The target is a DUF6894 domain-containing protein from Rhizobium.

Target sequence: MLYYFNLCSDDWIDIDQQGVDLPTLEDARREADRAAREMVAELVLENRRIDGLRFEIADQDGNRLETVRFRDVIRFE

Starting nanobody, numbered sequentially along the chain: QLQLVESGGGLVQAGGSMRLSCAASRNIFSYRVGWHRQAPGKQRELVAKILLWNIDYADSVKGRFTISRDNTKNTVYLQMNSLKVEDTAVYYCAALDIISRQEYWGQGTQVTVSS

Co-folded model of the target and the binder:
């Protein structure tokens, strides 16, 4: 199934126009989590903010299936 | 701060192939990286761009050109097949930090396609 990974901020949205063919929503969530972790690592190294950043996973019809917030991919505790 | 260096350009016969490289001075995972070209007397045009899973091509190069990325080398490639004389241009690598909106450009590499 095609999953669309929109990168969102409070001020802007970067729409995924191509999508990625993945077997399940859980696979899509894992891909977004992995990408978010790498991006967060870069932002931390550059002393940059991560609040408000998120991936919004959508289907072909634009229905929001899941949100992966950058702040939630970091383990505290 | 981000530096981009293009390489791989040169002279090639029509119908031939060439691969351009864009080496970045640091990790570019969160950048939209694109190849642009400018022929003499013409406006610069987007050829291909890549961000995460998203790849897009200009209609004039679809099926002939392929953009790809090697994150371990901080490098983006443009594989150009079935080259035509009209592909002759200076090719520029550009990277947009999609979070800060800062844009960076390389110096360009000449591609010349002879008939």
């Amino acid at each position: 199934m095609l999953y669309y990974f929109n990168l969102c901020s409070d001020d802007w949205i970067d729409i995924d126009q191509q999508g990625v063919d993945l077997p399940t929503l859980e696979d899509a969530r894992r891909e977004a989590d992995r990408a978010a972790r790498e991006m967060v690592a870069e932002l931390v190294l550059e002393n940059r903010r991560i609040d408000g950043l998120r991936f919004e996973i959508a289907d072909q019809d634009g229905n929001r299936l899941e949100t992966v917030r950058f702040r939630d991919v970091i383990r505290f505790e | 701060q981000l530096q981009l260096v293009e390489s791989g350009g040169g002279l090639v016969q029509a119908g031939g192939s060439m691969r351009l490289s864009c080496a970045a001075s640091r990790n570019i995972f969160s950048y939209r990286v694109g190849w642009h070209r400018q022929a003499p007397g013409k406006q610069r045009e987007l050829v291909a761009k890549i961000l995460l899973w998203n790849i897009d091509y200009a209609d004039s190069v679809k099926g002939r050109f392929t953009i790809s990325r090697d994150n371990t080398k901080n490098t983006v490639y443009l594989q150009m097949n079935s080259l035509k004389v009209e592909d002759t241009a200076v090719y520029y690598c550009a990277a947009l930090d999609i979070i800060s909106r800062q844009e960076y450009w390389g110096q360009g590499t000449q591609v010349t396609v002879s008939s």

All structures and binding effects here are computed estimates, and none has been tested experimentally.

A first pass with S30P suggests that it hurts predicted binding. In the binder's CDR1 loop, S30 rests against target M39. Proline keeps that contact and adds target E42, but binder N54 loses its hydrogen bond to target D16. Proline's rigid backbone may suit this loop poorly. The starting design remains the reference, the best design so far, on which each step builds.

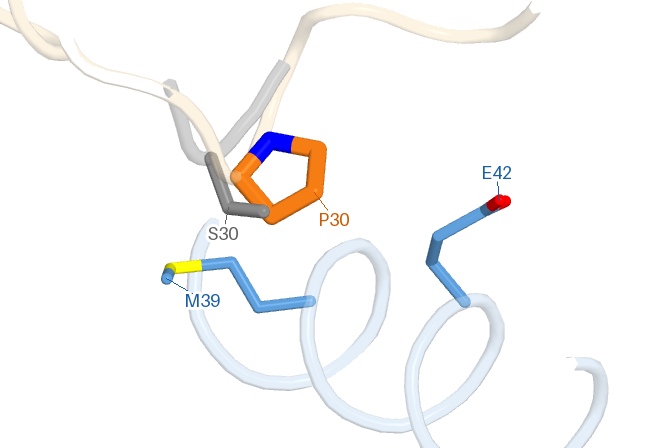
S30P beside target M39 and E42, with the old side chain gray, the new one orange and target residues blue. Only one of the repeated predictions is pictured each time, with dashes for its possible hydrogen bonds; the discussion ignores those that don't recur across predictions.

Swapped into the reference, W53F/N54R greatly boosts predicted binding. In CDR2, the smaller F53 ring still lies against target F5, V20 and A35, while giving up E31 and F55. N54 offered a hydrogen bond to target D16, whereas R54 hydrogen-bonds to the backbone of target F5, D14 and I15 and forms a salt bridge with D14. A long, positive hydrogen-bond donor plausibly suits this acidic stretch, although the step cannot divide the credit between the swaps. Both are carried forward.

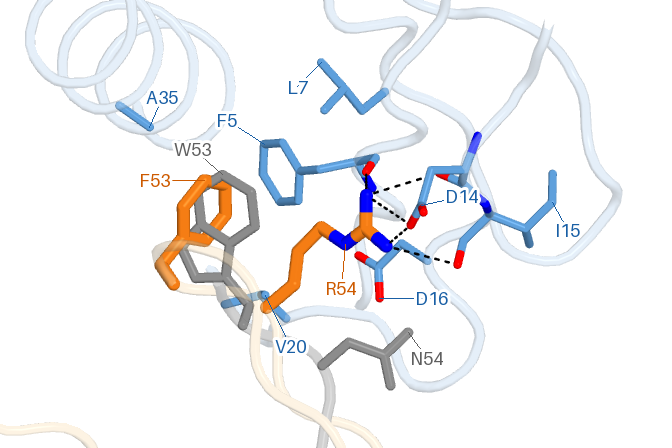
W53F/N54R among target F5, D14, I15, D16, V20 and A35.

With D56E, modelled affinity roughly matches the reference. D56 in CDR2 hydrogen-bonds to the backbone of target Q18 but sits near the like-charged target D16. Glutamate leans on target Q17 and Q18, shedding both the bond and the repulsion, which may cancel out. The swap is not kept.

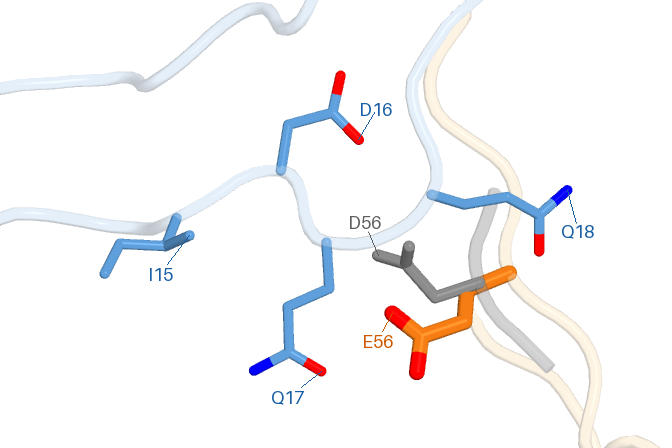
D56E near target D16, Q17 and Q18.

N27F/D56P is predicted to make a far worse binder and is dropped. N27 in CDR1 only grazed target E42, while D56 bonded to the backbone of target Q18. The variant cannot be placed reliably on the target, so there are no new contacts to explain the loss.

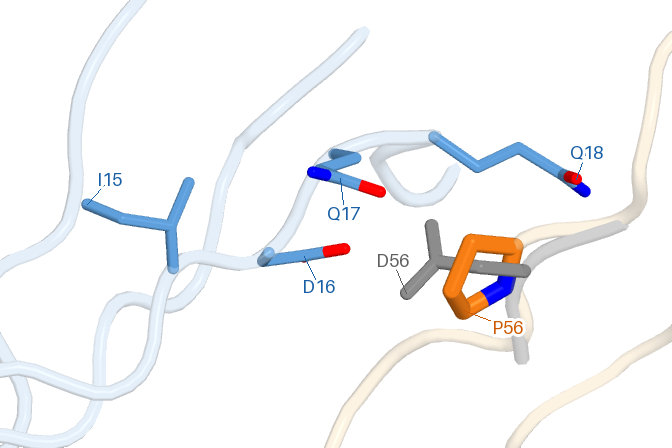
D56P laid onto the earlier design's pose, near target D16, Q17 and Q18.

The binder with R54K falls far short of the reference in predicted binding. Lysine preserves the salt bridge to target D14 and the bonds to the F5 and D14 backbone, but misses that of I15. Binder R101 also loses its salt bridge to target D14. Positive charge alone appears insufficient, perhaps because arginine's broad guanidinium group donates hydrogen bonds over a wider span than lysine's amine. R54 stays.

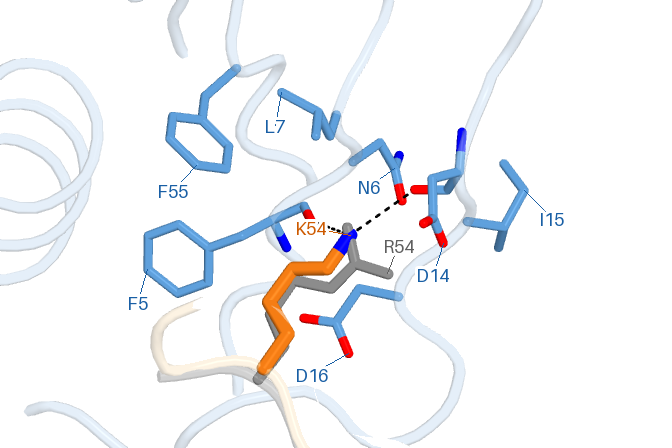
R54K beside target F5, D14, I15 and D16.

When R54F is introduced, predicted binding declines sharply. The ring finds nonpolar contacts with target F5, A35 and F55, but can form neither arginine's hydrogen bonds nor its salt bridge. Hydrophobic contact seems a poor substitute for that polar network, and the reference stands.

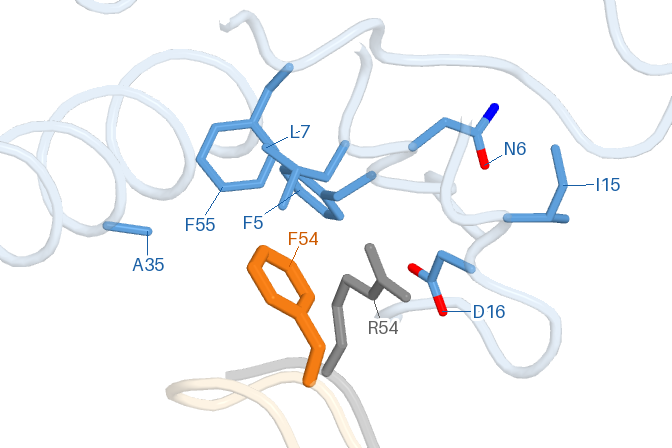
R54F among target F5, D16, A35 and F55.

F53W/R54N/D97S/I98V seems to hurt binding badly in the model and is discarded. With positions 53 and 54 back to their starting residues, N54 bonds to the backbone of target Q17 and Q18, away from arginine's partners. In CDR3, S97 loses the salt bridge to target R48, and V98 only skims target L7, W12 and D14. The whole binder also shifts, so no single swap can be blamed.

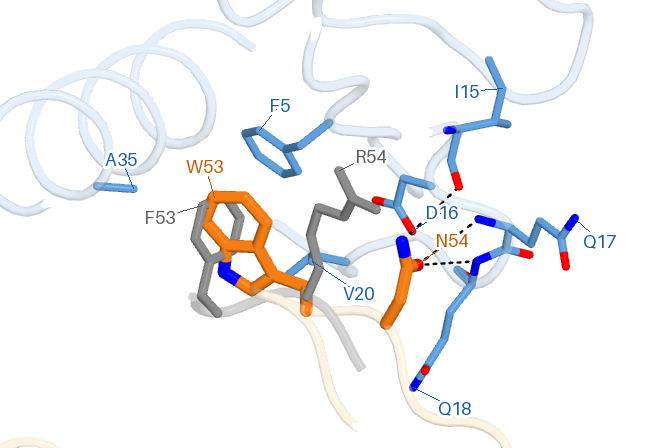
F53W and R54N with target F5, D16, Q17, Q18, V20 and A35.

Placed in the reference, I98S leaves predicted binding about the same. I98 nestles against target L7, W12, D14 and M39, whereas serine makes only faint contact there. A side chain can apparently touch a broad patch and still contribute little. I98 is retained.

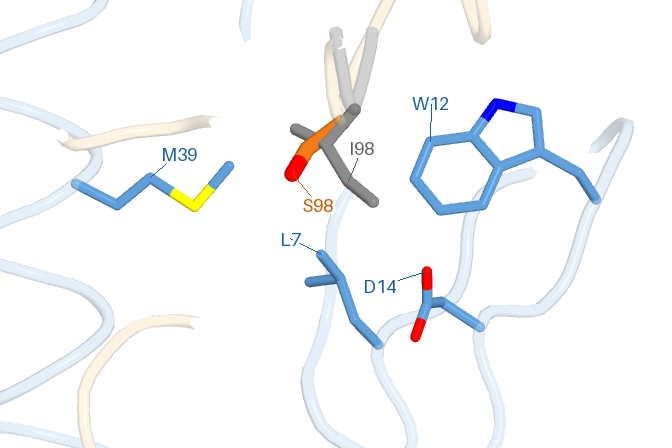
I98S beside target L7, W12, D14 and M39.

For S30Q/L96H, computed affinity drops far below the reference. Q30 turns serine's light contacts into firmer contact with target M39 and a hydrogen bond to E46, while H96 in CDR3 loses leucine's slight touch on target D14. Binder I98 and R101 also lose contacts with D14, so a disturbed CDR3 may outweigh the new bond. Neither swap is kept.

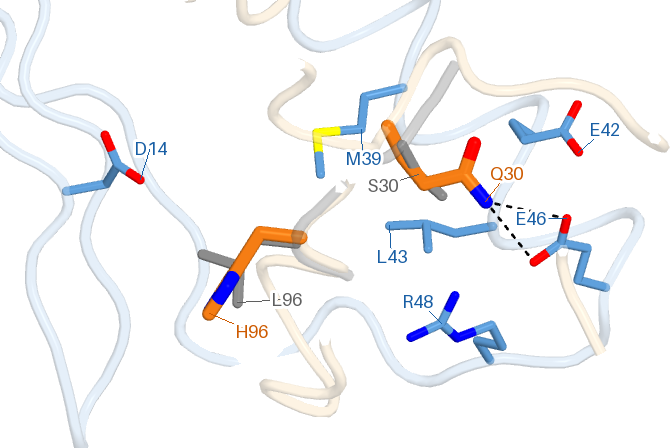
S30Q/L96H with target D14, M39 and E46.

S30V is predicted to be a neutral change. Valine settles against target E42 and L43, where serine made little contact, but the closer fit brings no clear benefit. The reference is unchanged.

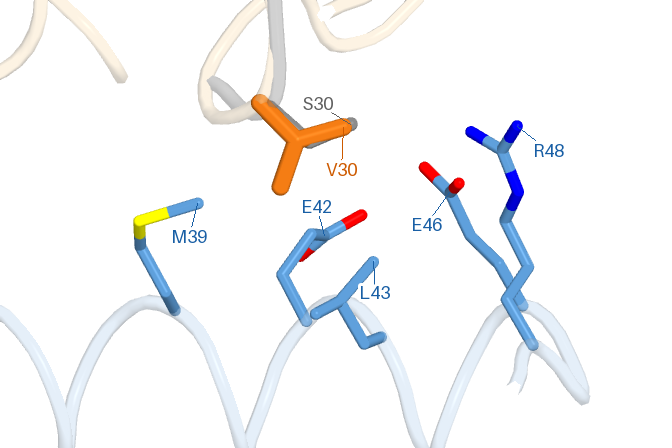
S30V near target M39, E42 and L43.

The binder with S30M/R54M/D97Y/R101M is expected to bind far more weakly than the reference and is set aside. Besides enlarging residue 30, these swaps remove the charges that paired binder R54 and R101 with target D14, and binder D97 with target R48. Losing those salt bridges is a plausible cause, but the modelled complex is too uncertain to confirm it.

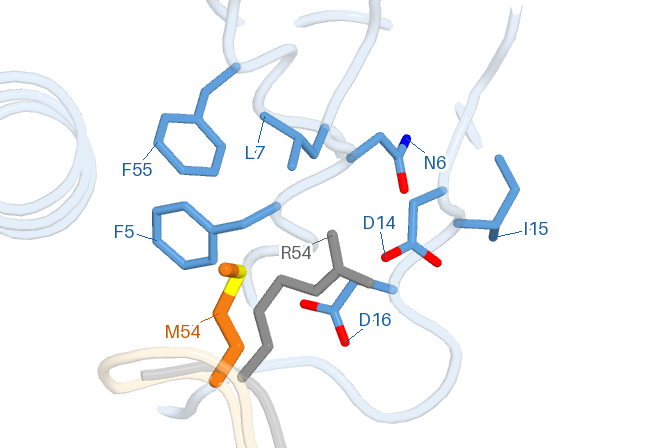
R54M with target F5, D14, I15 and D16.

When F29Y/S30A/F53R/R101H is introduced, predicted binding falls steeply, again without a dependable placement. In the reference, binder F29 lies along target E38, M39 and E42, F53 occupies a nonpolar patch, and R101 meets target W12 and D14. Putting a charge into that patch could be costly, as could losing the charge at 101, but the effects cannot be separated. The reference stands.

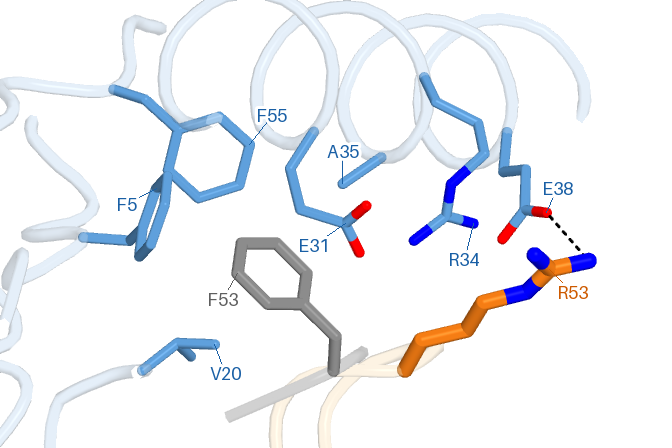
F53R among target F5, V20, E31 and A35.

S30V/I99V looks binding-neutral in the model. V30 contacts target M39, E42 and L43, while the shorter V99 in CDR3 keeps target L43 but lets go of R48 and L53. Since S30V alone is also neutral, trimming residue 99 appears to be tolerated. The pair is not adopted.

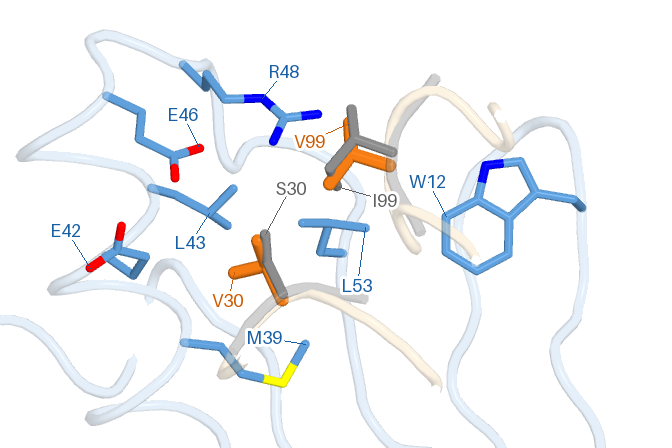
S30V/I99V with target M39, E42, L43, R48 and L53.

Swapped into the reference, F53W/R54K/Y57Q/D97W impairs predicted binding and is rejected. The binder docks differently: W53 moves to target L43 and R48, K54 to target E42 and E46, and W97 to target D16, Q18 and V20. Q57 in CDR2 loses tyrosine's light touch on target Q18. These contacts belong to another arrangement, so they say little about each swap in the original one.

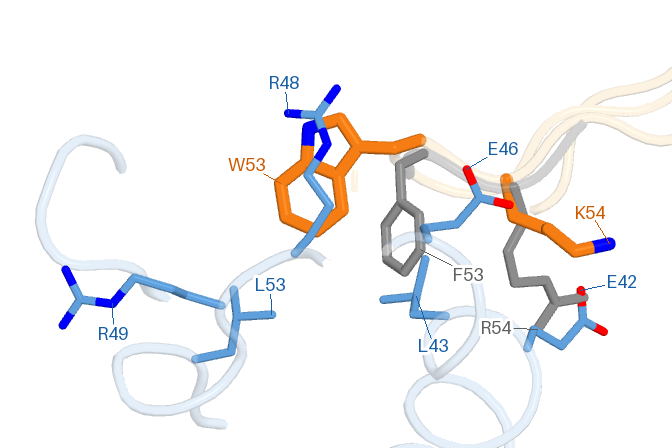
R54K and F53W near target E42, L43, E46 and R48, with the old binder laid onto the new pose.

With S30T, predicted affinity rises, and the variant becomes the reference. Threonine sits against M39, E42 and L43 on the target's helix, which serine only brushed. Valine can reach the same residues without a gain, so these contacts alone do not explain the result. Combining a branched shape with a hydroxyl may matter, although no hydrogen bond from T30 to the target appears.

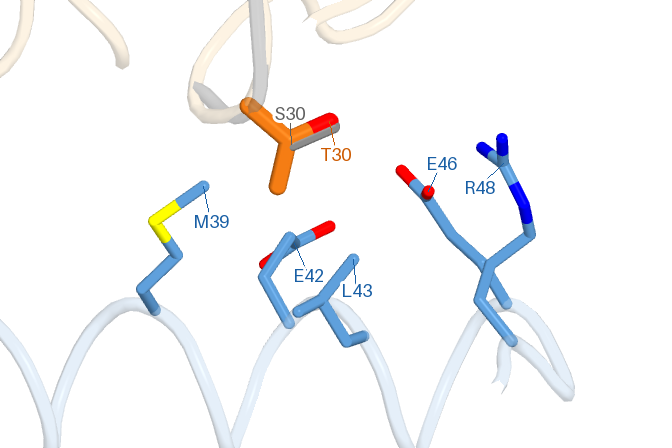
S30T beside target M39, E42 and L43.

T30G/F53W/D97S/S100G is predicted to give a much poorer binder, with no trustworthy docking, and is not kept. The swaps remove threonine's contact surface, enlarge the ring at 53 and take away the charge that paired with target R48. S100 in CDR3 hardly reached R48. The glycines may also loosen their loops, but the cause remains unresolved.

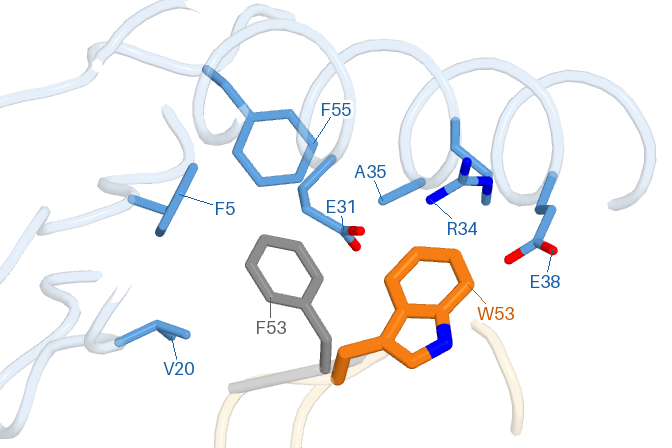
F53W laid onto the earlier design's pose, near target F5, V20 and A35.

The binder with D56M about matches the reference in computed binding. Methionine stays against target Q18 without aspartate's hydrogen bond to its backbone. As with D56E, that bond seems dispensable, and the reference is unchanged.

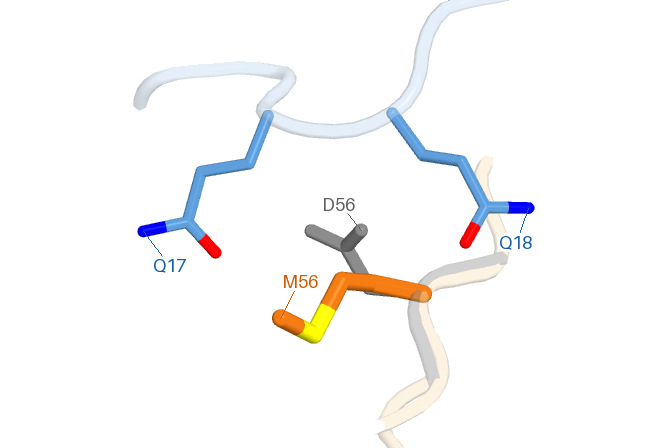
D56M beside target Q17 and Q18.

When F29V/L52S/D56S/I99V is introduced, predicted binding improves, and the swaps are carried forward together. Each shrinks a side chain. V29 keeps target E38 and E42 and adds M39, while S52 in CDR2 remains at the fringe of the target's helix. S56 still touches target Q18, and V99 keeps target R48 but leaves L43 and L53. Elsewhere, binder N27, L51 and F53 gain contacts with target E42, M39 and A32 respectively, while binder I98 loses target W12 and M39. Less bulk may let CDR1 and CDR2 fit the helix better, though no swap can be credited alone.

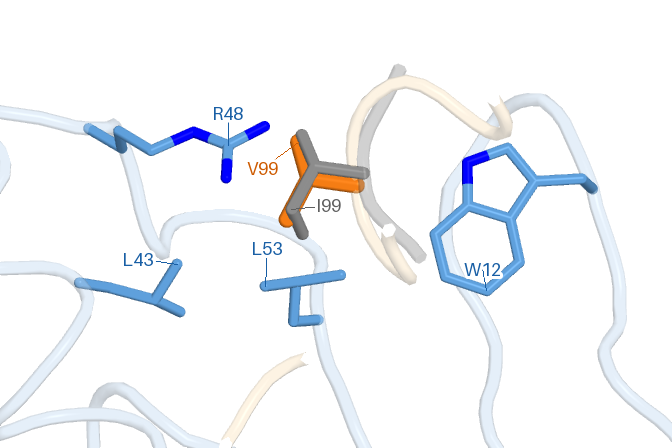
I99V with target W12, L43, R48 and L53.

S100T seems neutral for predicted binding and is not adopted. Serine and threonine both only graze target R48, so the extra methyl group apparently finds nothing useful to do.

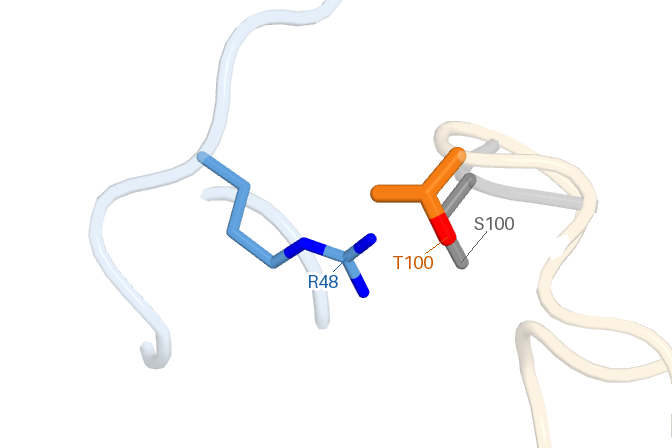
S100T beside target R48.

The best design overall carries F29V/S30T/L52S/W53F/N54R/D56S/I99V. It is predicted to bind far better than the start, and its interface is modelled with confidence.

Final sequence: QLQLVESGGGLVQAGGSMRLSCAASRNIVTYRVGWHRQAPGKQRELVAKILSFRISYADSVKGRFTISRDNTKNTVYLQMNSLKVEDTAVYYCAALDIVSRQEYWGQGTQVTVSS

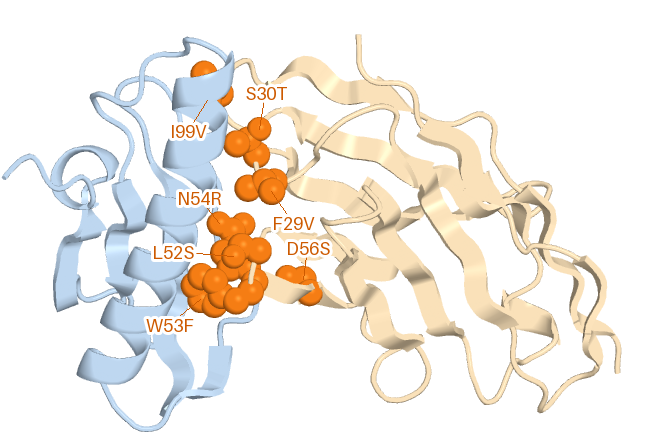
The whole final complex, with the target pale blue, the binder pale orange and side chains that differ from the start as orange spheres.

Against this target, the predictions most clearly favor arginine at binder position 54, where it pairs with target D14 and bonds to the backbone of F5, D14 and I15. Beside it, the best designs place phenylalanine at 53 on the nonpolar patch of target F5, V20 and A35. They also keep binder R32 and R101 near target D14, and binder D97 opposite target R48, although none of these is tested alone.

Along the target's helix at M39, E42 and L43, the predictions favor threonine at binder position 30. Smaller residues at 29, 52, 56 and 99 are favored as a group, while 56, 98 and 100 tolerate the single swaps tried. The predictions argue against replacing R54, even with lysine, and against proline at 30. With less certainty about the cause, they also disfavor combinations that strip the CDR3 salt bridges or put a charge at 53, proline at 56 or histidine at 96.